# Side-chain requirements at the interface between a minibinder and a YkuD domain-containing protein

The target was a YkuD domain-containing protein from Chlorobaculum, possibly a single domain of the full protein.

Target sequence: MNDSLQATEFAEAVIEFNDNRQRPFIIVDKKQAKLYVFDSNGFLLGKAPVLLGMAVGDDLPIEIARLPLSQIKQSYRITPAGRYIAEIGRDTHGKDVLWVDFSGNLAIHPVISVPKQNRLERLTSQTIEDNRISWGCINVPKMFFKKYILKSFMRTKGIVYILPEVKSIKDYLWFEK

The site spanned strands, loops and short helical stretches, and was addressed by a 63-residue minibinder with three helices and a C-terminal tail.

Starting design: KKSLSEEELRAAARELAEQGGRASAQQAVFPRLDDASRRRLRDLVDEEFDRAPSARSRTRQVQ

In silico complex, binder last:
């Protein structure tokens, strides 16, 4: 199966109905653990593997997302599906990140080192299950973040579409006509 | 399909914005609306996020 076909088809619908409001946008395919960056016209700029939340799932109550990390049980470490207005900001170490939902602790950011997790190895693994390790944040290769994400979002807010992996993607296609 | 008043749409937009963009909240509302209300609600939700305090002035730990 072509790993970009579903993201490309979704991006075509986004552009057809102007759902991105002429802003740059990202599509996250959780089933494939891939992220796709598109310009405001829907041309694909780049794609990369990602790390995702430990748990498979599409819904995460915001009150759970806001808990301290130590209180979030493994089954709730979900990267939640949705349509988000995202903007570049900073983490606690001053590094640039893309905040997808700041109040819900959800970001796309360059891969970080966490003891005993081997995140760089997981990021290049051929086994999709290896890509599930975070509490919900989406980790991307460092050069990919700088080249495509930071460049695209540094002067404008953009849209992040996190596609569902349990629910039907087709149910997300209620765009305006 | 439902038509909502401007006041109802603005209240819905604020509630959806507090959910951060999550699909489950949007699925409870958007599919039930007529086209005019759906278009207006999308615009109002995006407006709520554009007005929100910028994440550029705040920091959080990533994972």
């Amino acid at each position: 199966m072509n790993d970009s076909l579903q993201a490309t088809e979704f991006a075509e619908a986004v552009i057809e109905f102007n759902d991105n409001r002429q802003r740059p946008f990202i599509i996250v395919d959780k089933k494939q653990a891939k992220l796709y960056v598109f310009d405001s016209n829907g041309f694909l700029l780049g794609k990369a593997p990602v790390l995702l939340g430990m748990a498979v799932g599409d819904d995460l109550p915001i009150e759970i997302a806001r808990l301290p990390l130590s209180q979030i049980k493994q089954s709730y470490r979900i990267t939640p599906a949705g349509r988000y207005i995202a903007e570049i900001g900073r983490d606690t170490h001053g590094k640039d990140v893309l905040w997808v939902d700041f109040s819900g602790n959800l970001a796309i950011h360059p891969v970080i080192s966490v003891p005993k997790q081997n995140r760089l190895e997981r990021l290049t693994s051929q086994t999709i299950e290896d890509n599930r390790i975070s509490w919900g944040c989406i980790n991307v290769p460092k050069m990919f973040f700088k080249k495509y994400i930071l460049k695209s979002f540094m002067r404008t807010k953009g849209i992040v579409y996190i596609l569902p992996e349990v629910k039907s993607i087709k149910d997300y296609l209620w765009f305006e006509k | 399909k439902k038509s909502l008043s401007e006041e109802e749409l603005r209240a819905a937009a604020r509630e959806l914005a507090e959910q951060g963009g999550r699909a489950s909240a949007q699925q409870a509302v958007f599919p039930r609306l007529d086209d005019a209300s759906r278009r207006r609600l999308r615009d109002l939700v995006d407006e709520e996020f554009d007005r929100a305090p910028s994440a550029r002035s705040r920091t959080r730990q990533v994972q």

The binder's first loop and second helix lay along target residues A81 to R83 and beside Y172 and W174. Its third helix faced the target's R21, R23, R83 and I85, while its tail ran past E87, W99 and F102 towards C137. All structures and reported effects on binding came from computation, and none from experiment. Each candidate carried replacements in the binder and was compared with the running best, initially the starting design.

## The first loop and its neighbouring helices

The first candidate, E18N with G20K, ranked worse. N18 gained a backbone-mediated hydrogen bond with target R66. K20 rested against the target's I62 and D101, where glycine had made little contact, but also brought a positive charge near R66. That repulsion, or the loss of glycine's flexibility, may have outweighed the gains.

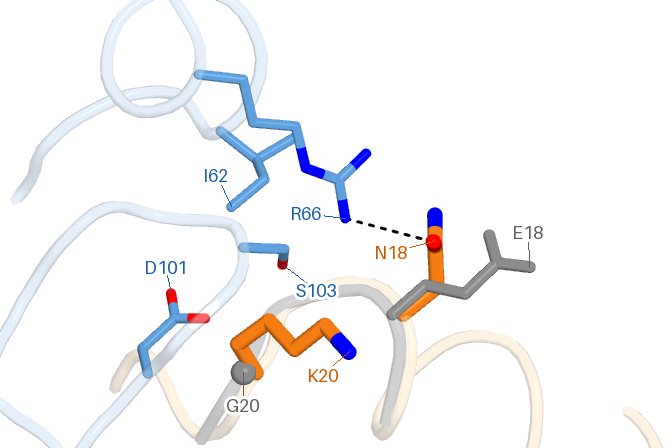
G20K and E18N near target I62, R66 and D101, with old side chains in gray, new ones in orange and target residues in blue. Only one of the repeated predictions is pictured each time, with dashes for its possible hydrogen bonds; the text goes by what most predictions agree on, which may be fewer bonds.

Combining Q26N with R42E gave a candidate that ranked far worse. Binder Q26 had only grazed the target, and R42 had lain against the like-charged target R83, so glutamate might have seemed a natural partner there. However, the complex could not be modelled with confidence, leaving no reliable contacts to explain the result.

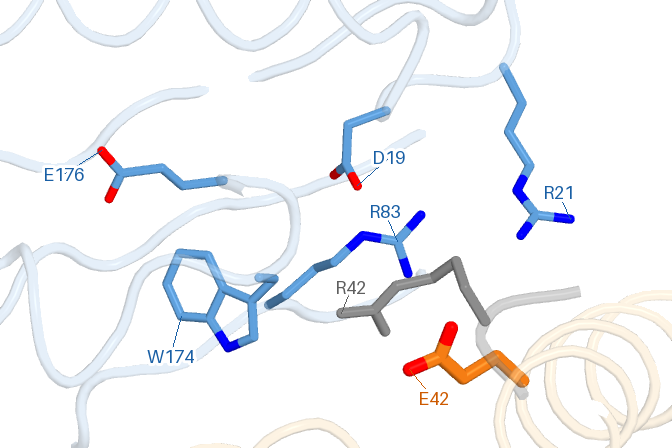
R42E with target D19, R21, R83 and E176.

R22S with D43A also ranked far worse. Binder R22 had formed a salt bridge with target D101, hydrogen-bonded to the backbone of L60 and leaned on P80; serine kept none of these. Alanine at 43 gave up a salt bridge with target R21, although binder D46 picked one up. Losing two charged anchors was a plausible cause, but their shares could not be separated.

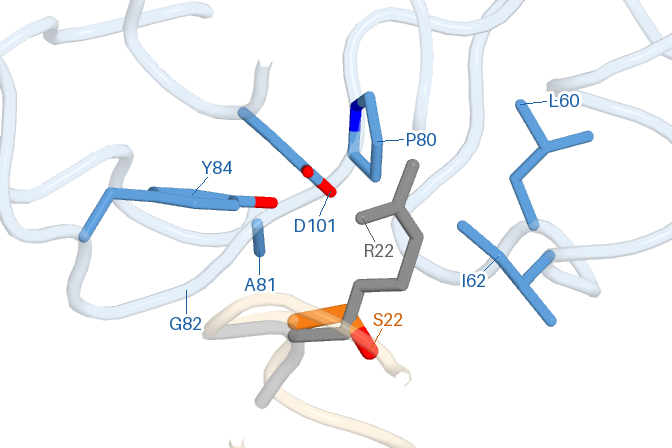
R22S among target L60, P80, Y84 and D101.

A23M with Q26Y left the ranking about the same. M23 preserved the main-chain hydrogen bond with target A81 and the contact with Y172, and extended to P164. Y26 found no lasting partner. The added bulk was accommodated without evident benefit.

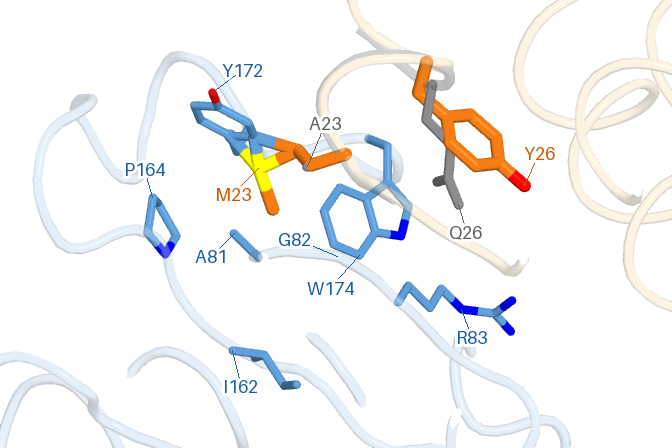
A23M and Q26Y near target A81, P164, Y172 and W174.

Little changed in rank with Q27F and P31M. Both new side chains lay against target W174, as their predecessors had, and F27 also reached D171. Meanwhile binder R22 lost its hydrogen bond to target L60, and A23 its side-chain contact with A81, so gains and losses may have cancelled.

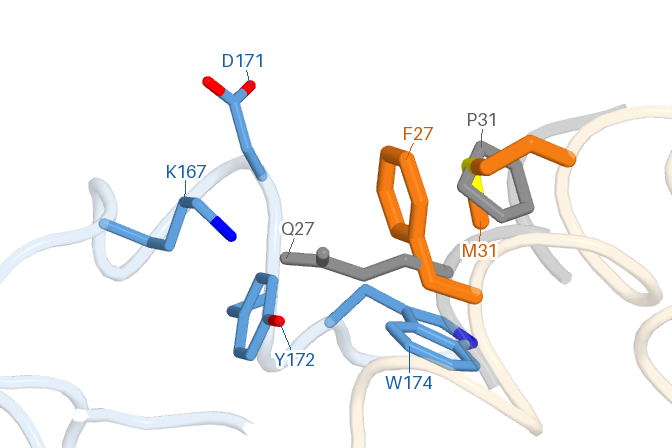
Q27F and P31M beside target D171 and W174.

## The tail and the contacts around R21 and R83

The candidate carrying R42Q and A55S ranked level with the running best. Q42 stayed against target R83 without the opposing positive charge. In the tail, S55 retained alanine's contacts with target E87 and W99, added a hydrogen bond to E87 and touched F102. These apparently favourable changes brought no net predicted gain.

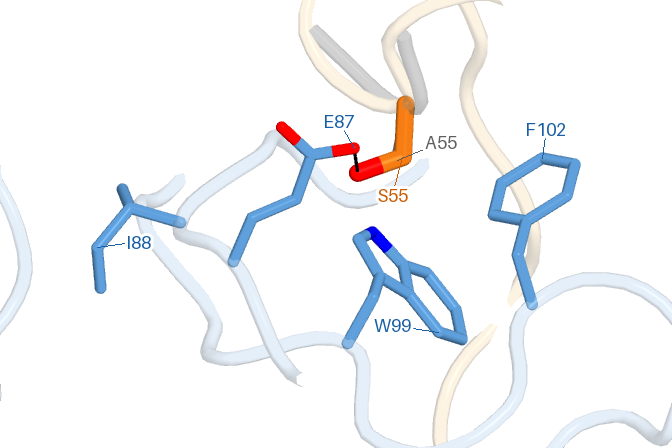
A55S with target E87, W99 and F102.

When A55S was paired with G21S instead, the design ranked far worse. S55 made the same contacts as before, but binder position 21 lost its main-chain hydrogen bond with target R83. Since A55S had just been tolerated, G21S was the likelier cause. Glycine may permit a backbone shape or close approach that even a small side chain obstructs.

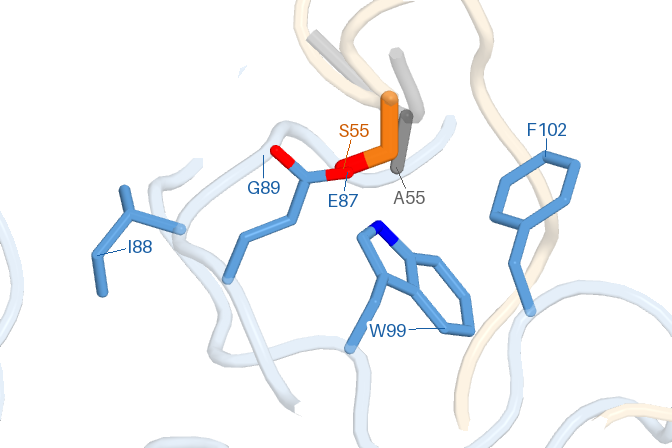
A55S beside target E87, G89, W99 and F102.

R39S with S54K produced no appreciable change in rank. S39 acquired a backbone-mediated hydrogen bond with target R21, which the arginine had merely skirted, whereas K54 lost serine's hydrogen bond to target E87. The two effects may have been small or offsetting.

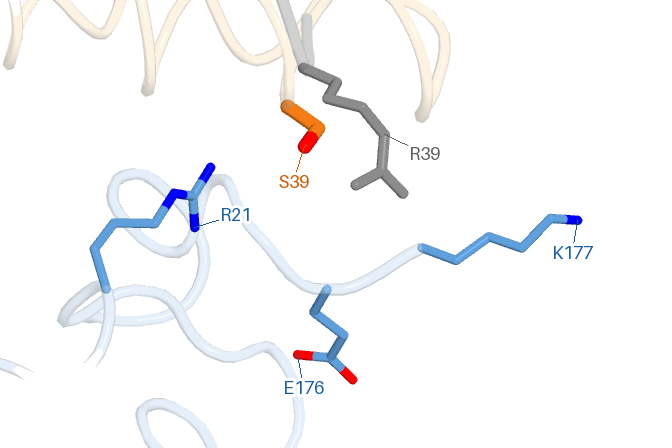
R39S near target R21, E176 and K177.

A23V together with R56V ranked worse. V23 kept its hydrogen bond with target A81 and added contact with W174. V56 surrendered the arginine's contact with target I88 and its hydrogen bond to the M154 backbone. This was the more visible loss, although a branched valine could also have suited the second helix poorly.

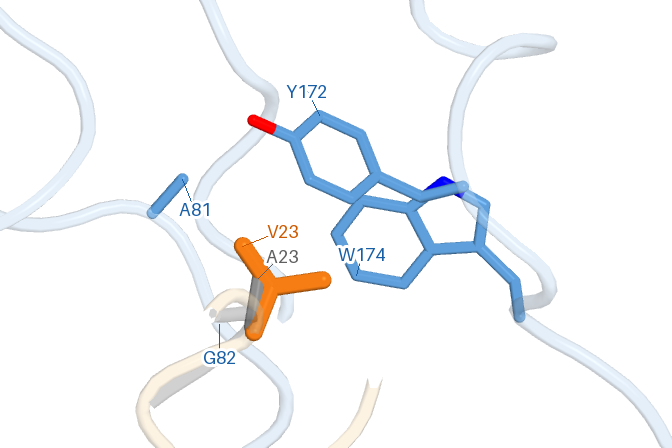
A23V between target A81, Y172 and W174.

## The second helix and adjoining charged surfaces

E18K with S24D ranked better and became the running best, so both replacements were carried forward. K18, like the glutamate, remained at the margin of target I62 and R66. D24 came into contact with target D59 despite their shared negative charge, and these local contacts did not explain the gain. Further along, binder Q27 and P31 newly engaged target L173. Aspartate near a helix's N-terminus often stabilises it, so an indirect effect was possible.

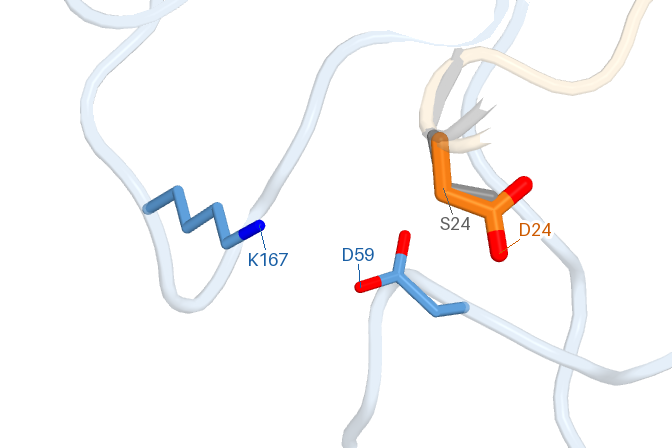
S24D with target D59 and K167.

On this new background, A23Y with R38F ranked worse. Y23 maintained the hydrogen bond with target A81 and reached W174, while F38 added target F175 and E176 to the arginine's contact with L173. The contacts offered no clear reason for the decline, but more aromatic surface had evidently not sufficed.

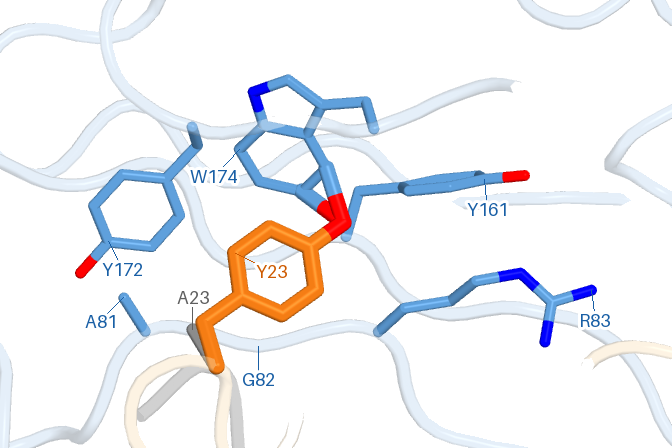
A23Y near target A81, Y161, Y172 and W174.

A worse ranking also followed R42M with D46E. In the running best, binder R42 lay against target R83 and formed a salt bridge with E176; methionine made only glancing contacts. The longer E46 paired with target R21 and R23 in place of R83, and binder Q27 lost hold of L173. The rearranged charge network apparently suited the site less well.

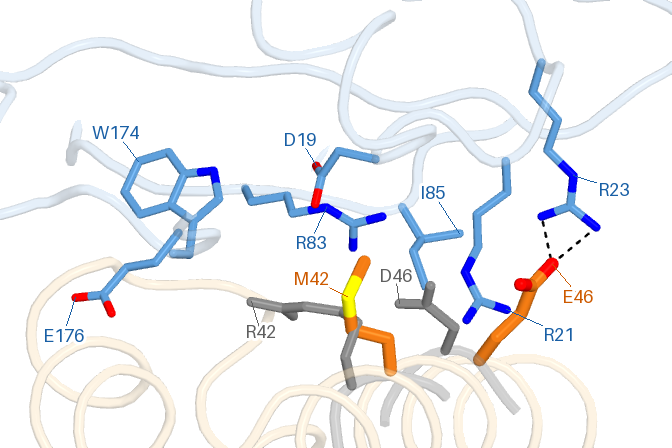
R42M and D46E among target R21, R23, R83 and E176.

The candidate with R22M and R56E ranked worse. M22 still touched target Y84 but lost the polar links to D101 and L60, and E56 lost the hydrogen bond to target M154. The binder shifted, breaking the main-chain bonds from its G21 and A23 to target R83 and A81. This suggested that R22 helped hold the loop in register, though R56E could have contributed.

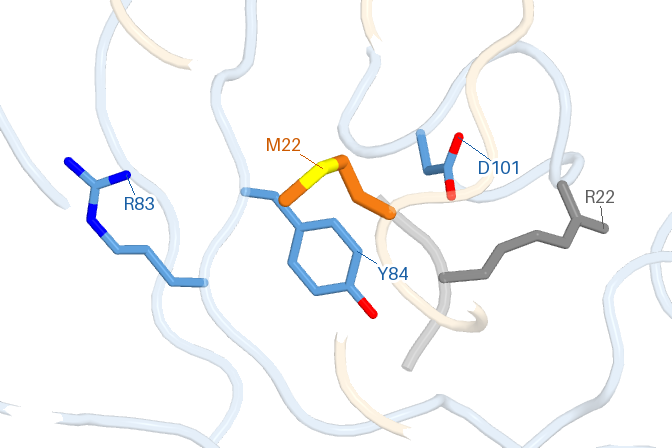
R22M with target R83, Y84 and D101, the old binder superimposed on the new pose.

## The third helix, flanking loop and tail

R39W with D46F ranked worse than the running best. W39 settled against target F17 and F175, and F46 against R21, R23, I85 and I159. The salt bridge from binder position 46 to target R83 disappeared, as did the second helix's contacts with L173. Nonpolar bulk seemed a poor exchange for a carboxylate among these arginines.

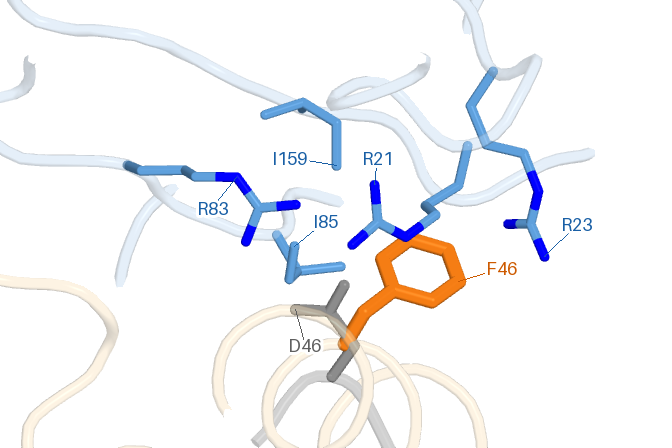
D46F among target R21, R23, R83, I85 and I159.

With R22F and D24K, the design ranked far worse. F22 lay against target R83, abandoning the arginine's links to D101 and L60, and K24 touched target I62 rather than pairing with D59. Both main-chain hydrogen bonds flanking binder position 22 were again lost, consistent with an anchoring role for R22, although D24K had also removed one of the carried replacements.

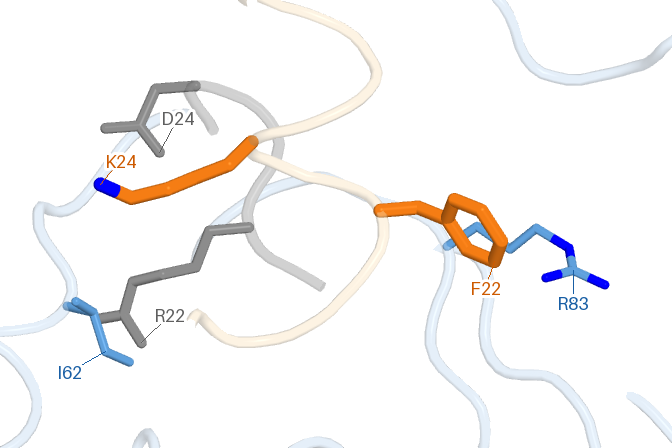
R22F and D24K with target I62 and R83, the old binder overlaid on the new pose.

G21Y with R42Y likewise ranked far worse. Y42 traded the salt bridge with target E176 for contact with W174 and a hydrogen bond to its backbone. Y21 lost the main-chain bond with target R83, just as serine had. The recurrence pointed to a need for glycine, without clearing R42Y.

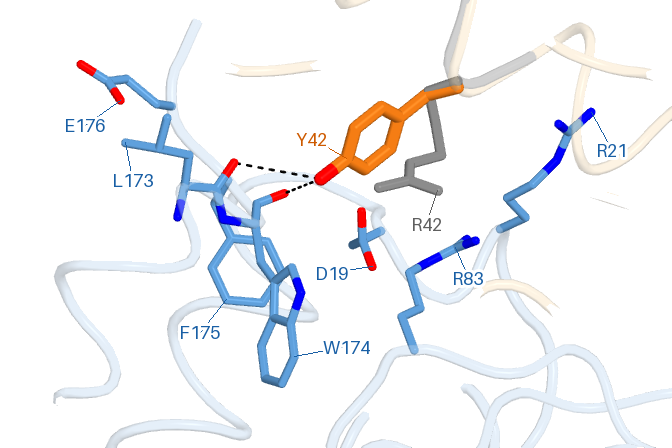
R42Y near target R83, W174 and E176.

R39E with A55L ranked better, and both replacements were retained. E39 formed a salt bridge and a backbone-mediated hydrogen bond with target R21, replacing a positive side chain with a complementary one. L55 preserved the hydrogen bond with target E87 and the contact with W99, and reached F102. Serine at either position had also added contacts without improving the rank, so the new charge pair or leucine's larger nonpolar surface may have made the difference; neither was tested alone.

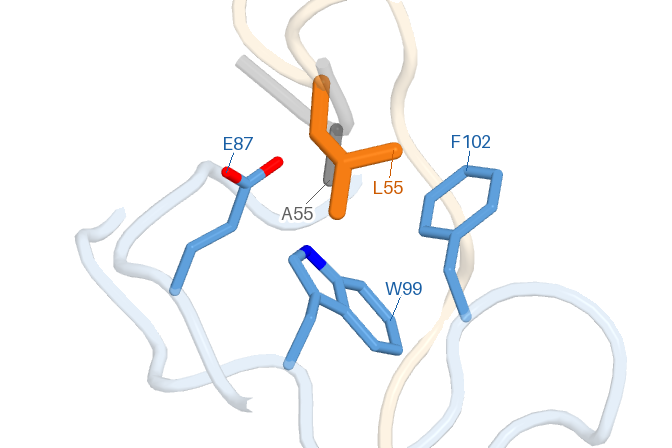
A55L against target E87, W99 and F102.

## The complex as a whole

That candidate was the overall best, carrying E18K, S24D, R39E and A55L. It ranked far better than the starting design, and its interface was predicted with confidence.

Final design: KKSLSEEELRAAARELAKQGGRADAQQAVFPRLDDASRERLRDLVDEEFDRAPSLRSRTRQVQ

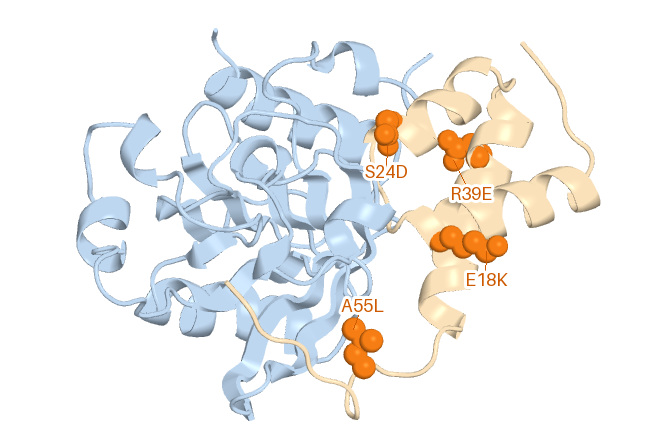
The final complex, with the target in pale blue, the binder in pale orange and side chains differing from the start as orange spheres.

## What the target requires of a binder

The predictions favoured a precisely placed first loop: glycine at binder position 21 for main-chain pairing with target R83, and arginine at 22 to reach target D101 and L60. Every candidate altering either ranked worse or far worse, though always with a second replacement. At binder position 23, alanine sufficed, and larger side chains kept the bond to target A81 without improving the rank. Lysine at 18 and aspartate at 24 were favoured as a pair, for reasons the contacts left unclear.

Along the third helix, the models favoured acidic side chains at binder positions 39, 43, 46 and 50, facing the target's R21, R23 and R83, with aspartate preferred at 46. Position 42 was best left as arginine, although glutamine appeared tolerable. In the tail, leucine at 55 suited the target's W99 and F102, and both candidates replacing binder R56 fared worse. Binder R60, V62 and Q63 made extensive contacts but were never varied.

The changes to avoid, on these predictions, were any side chain at binder position 21, loss of the arginine at 22, and the exchange of salt bridges for nonpolar bulk. Added aromatic residues often created contacts, yet no candidate containing them ranked better.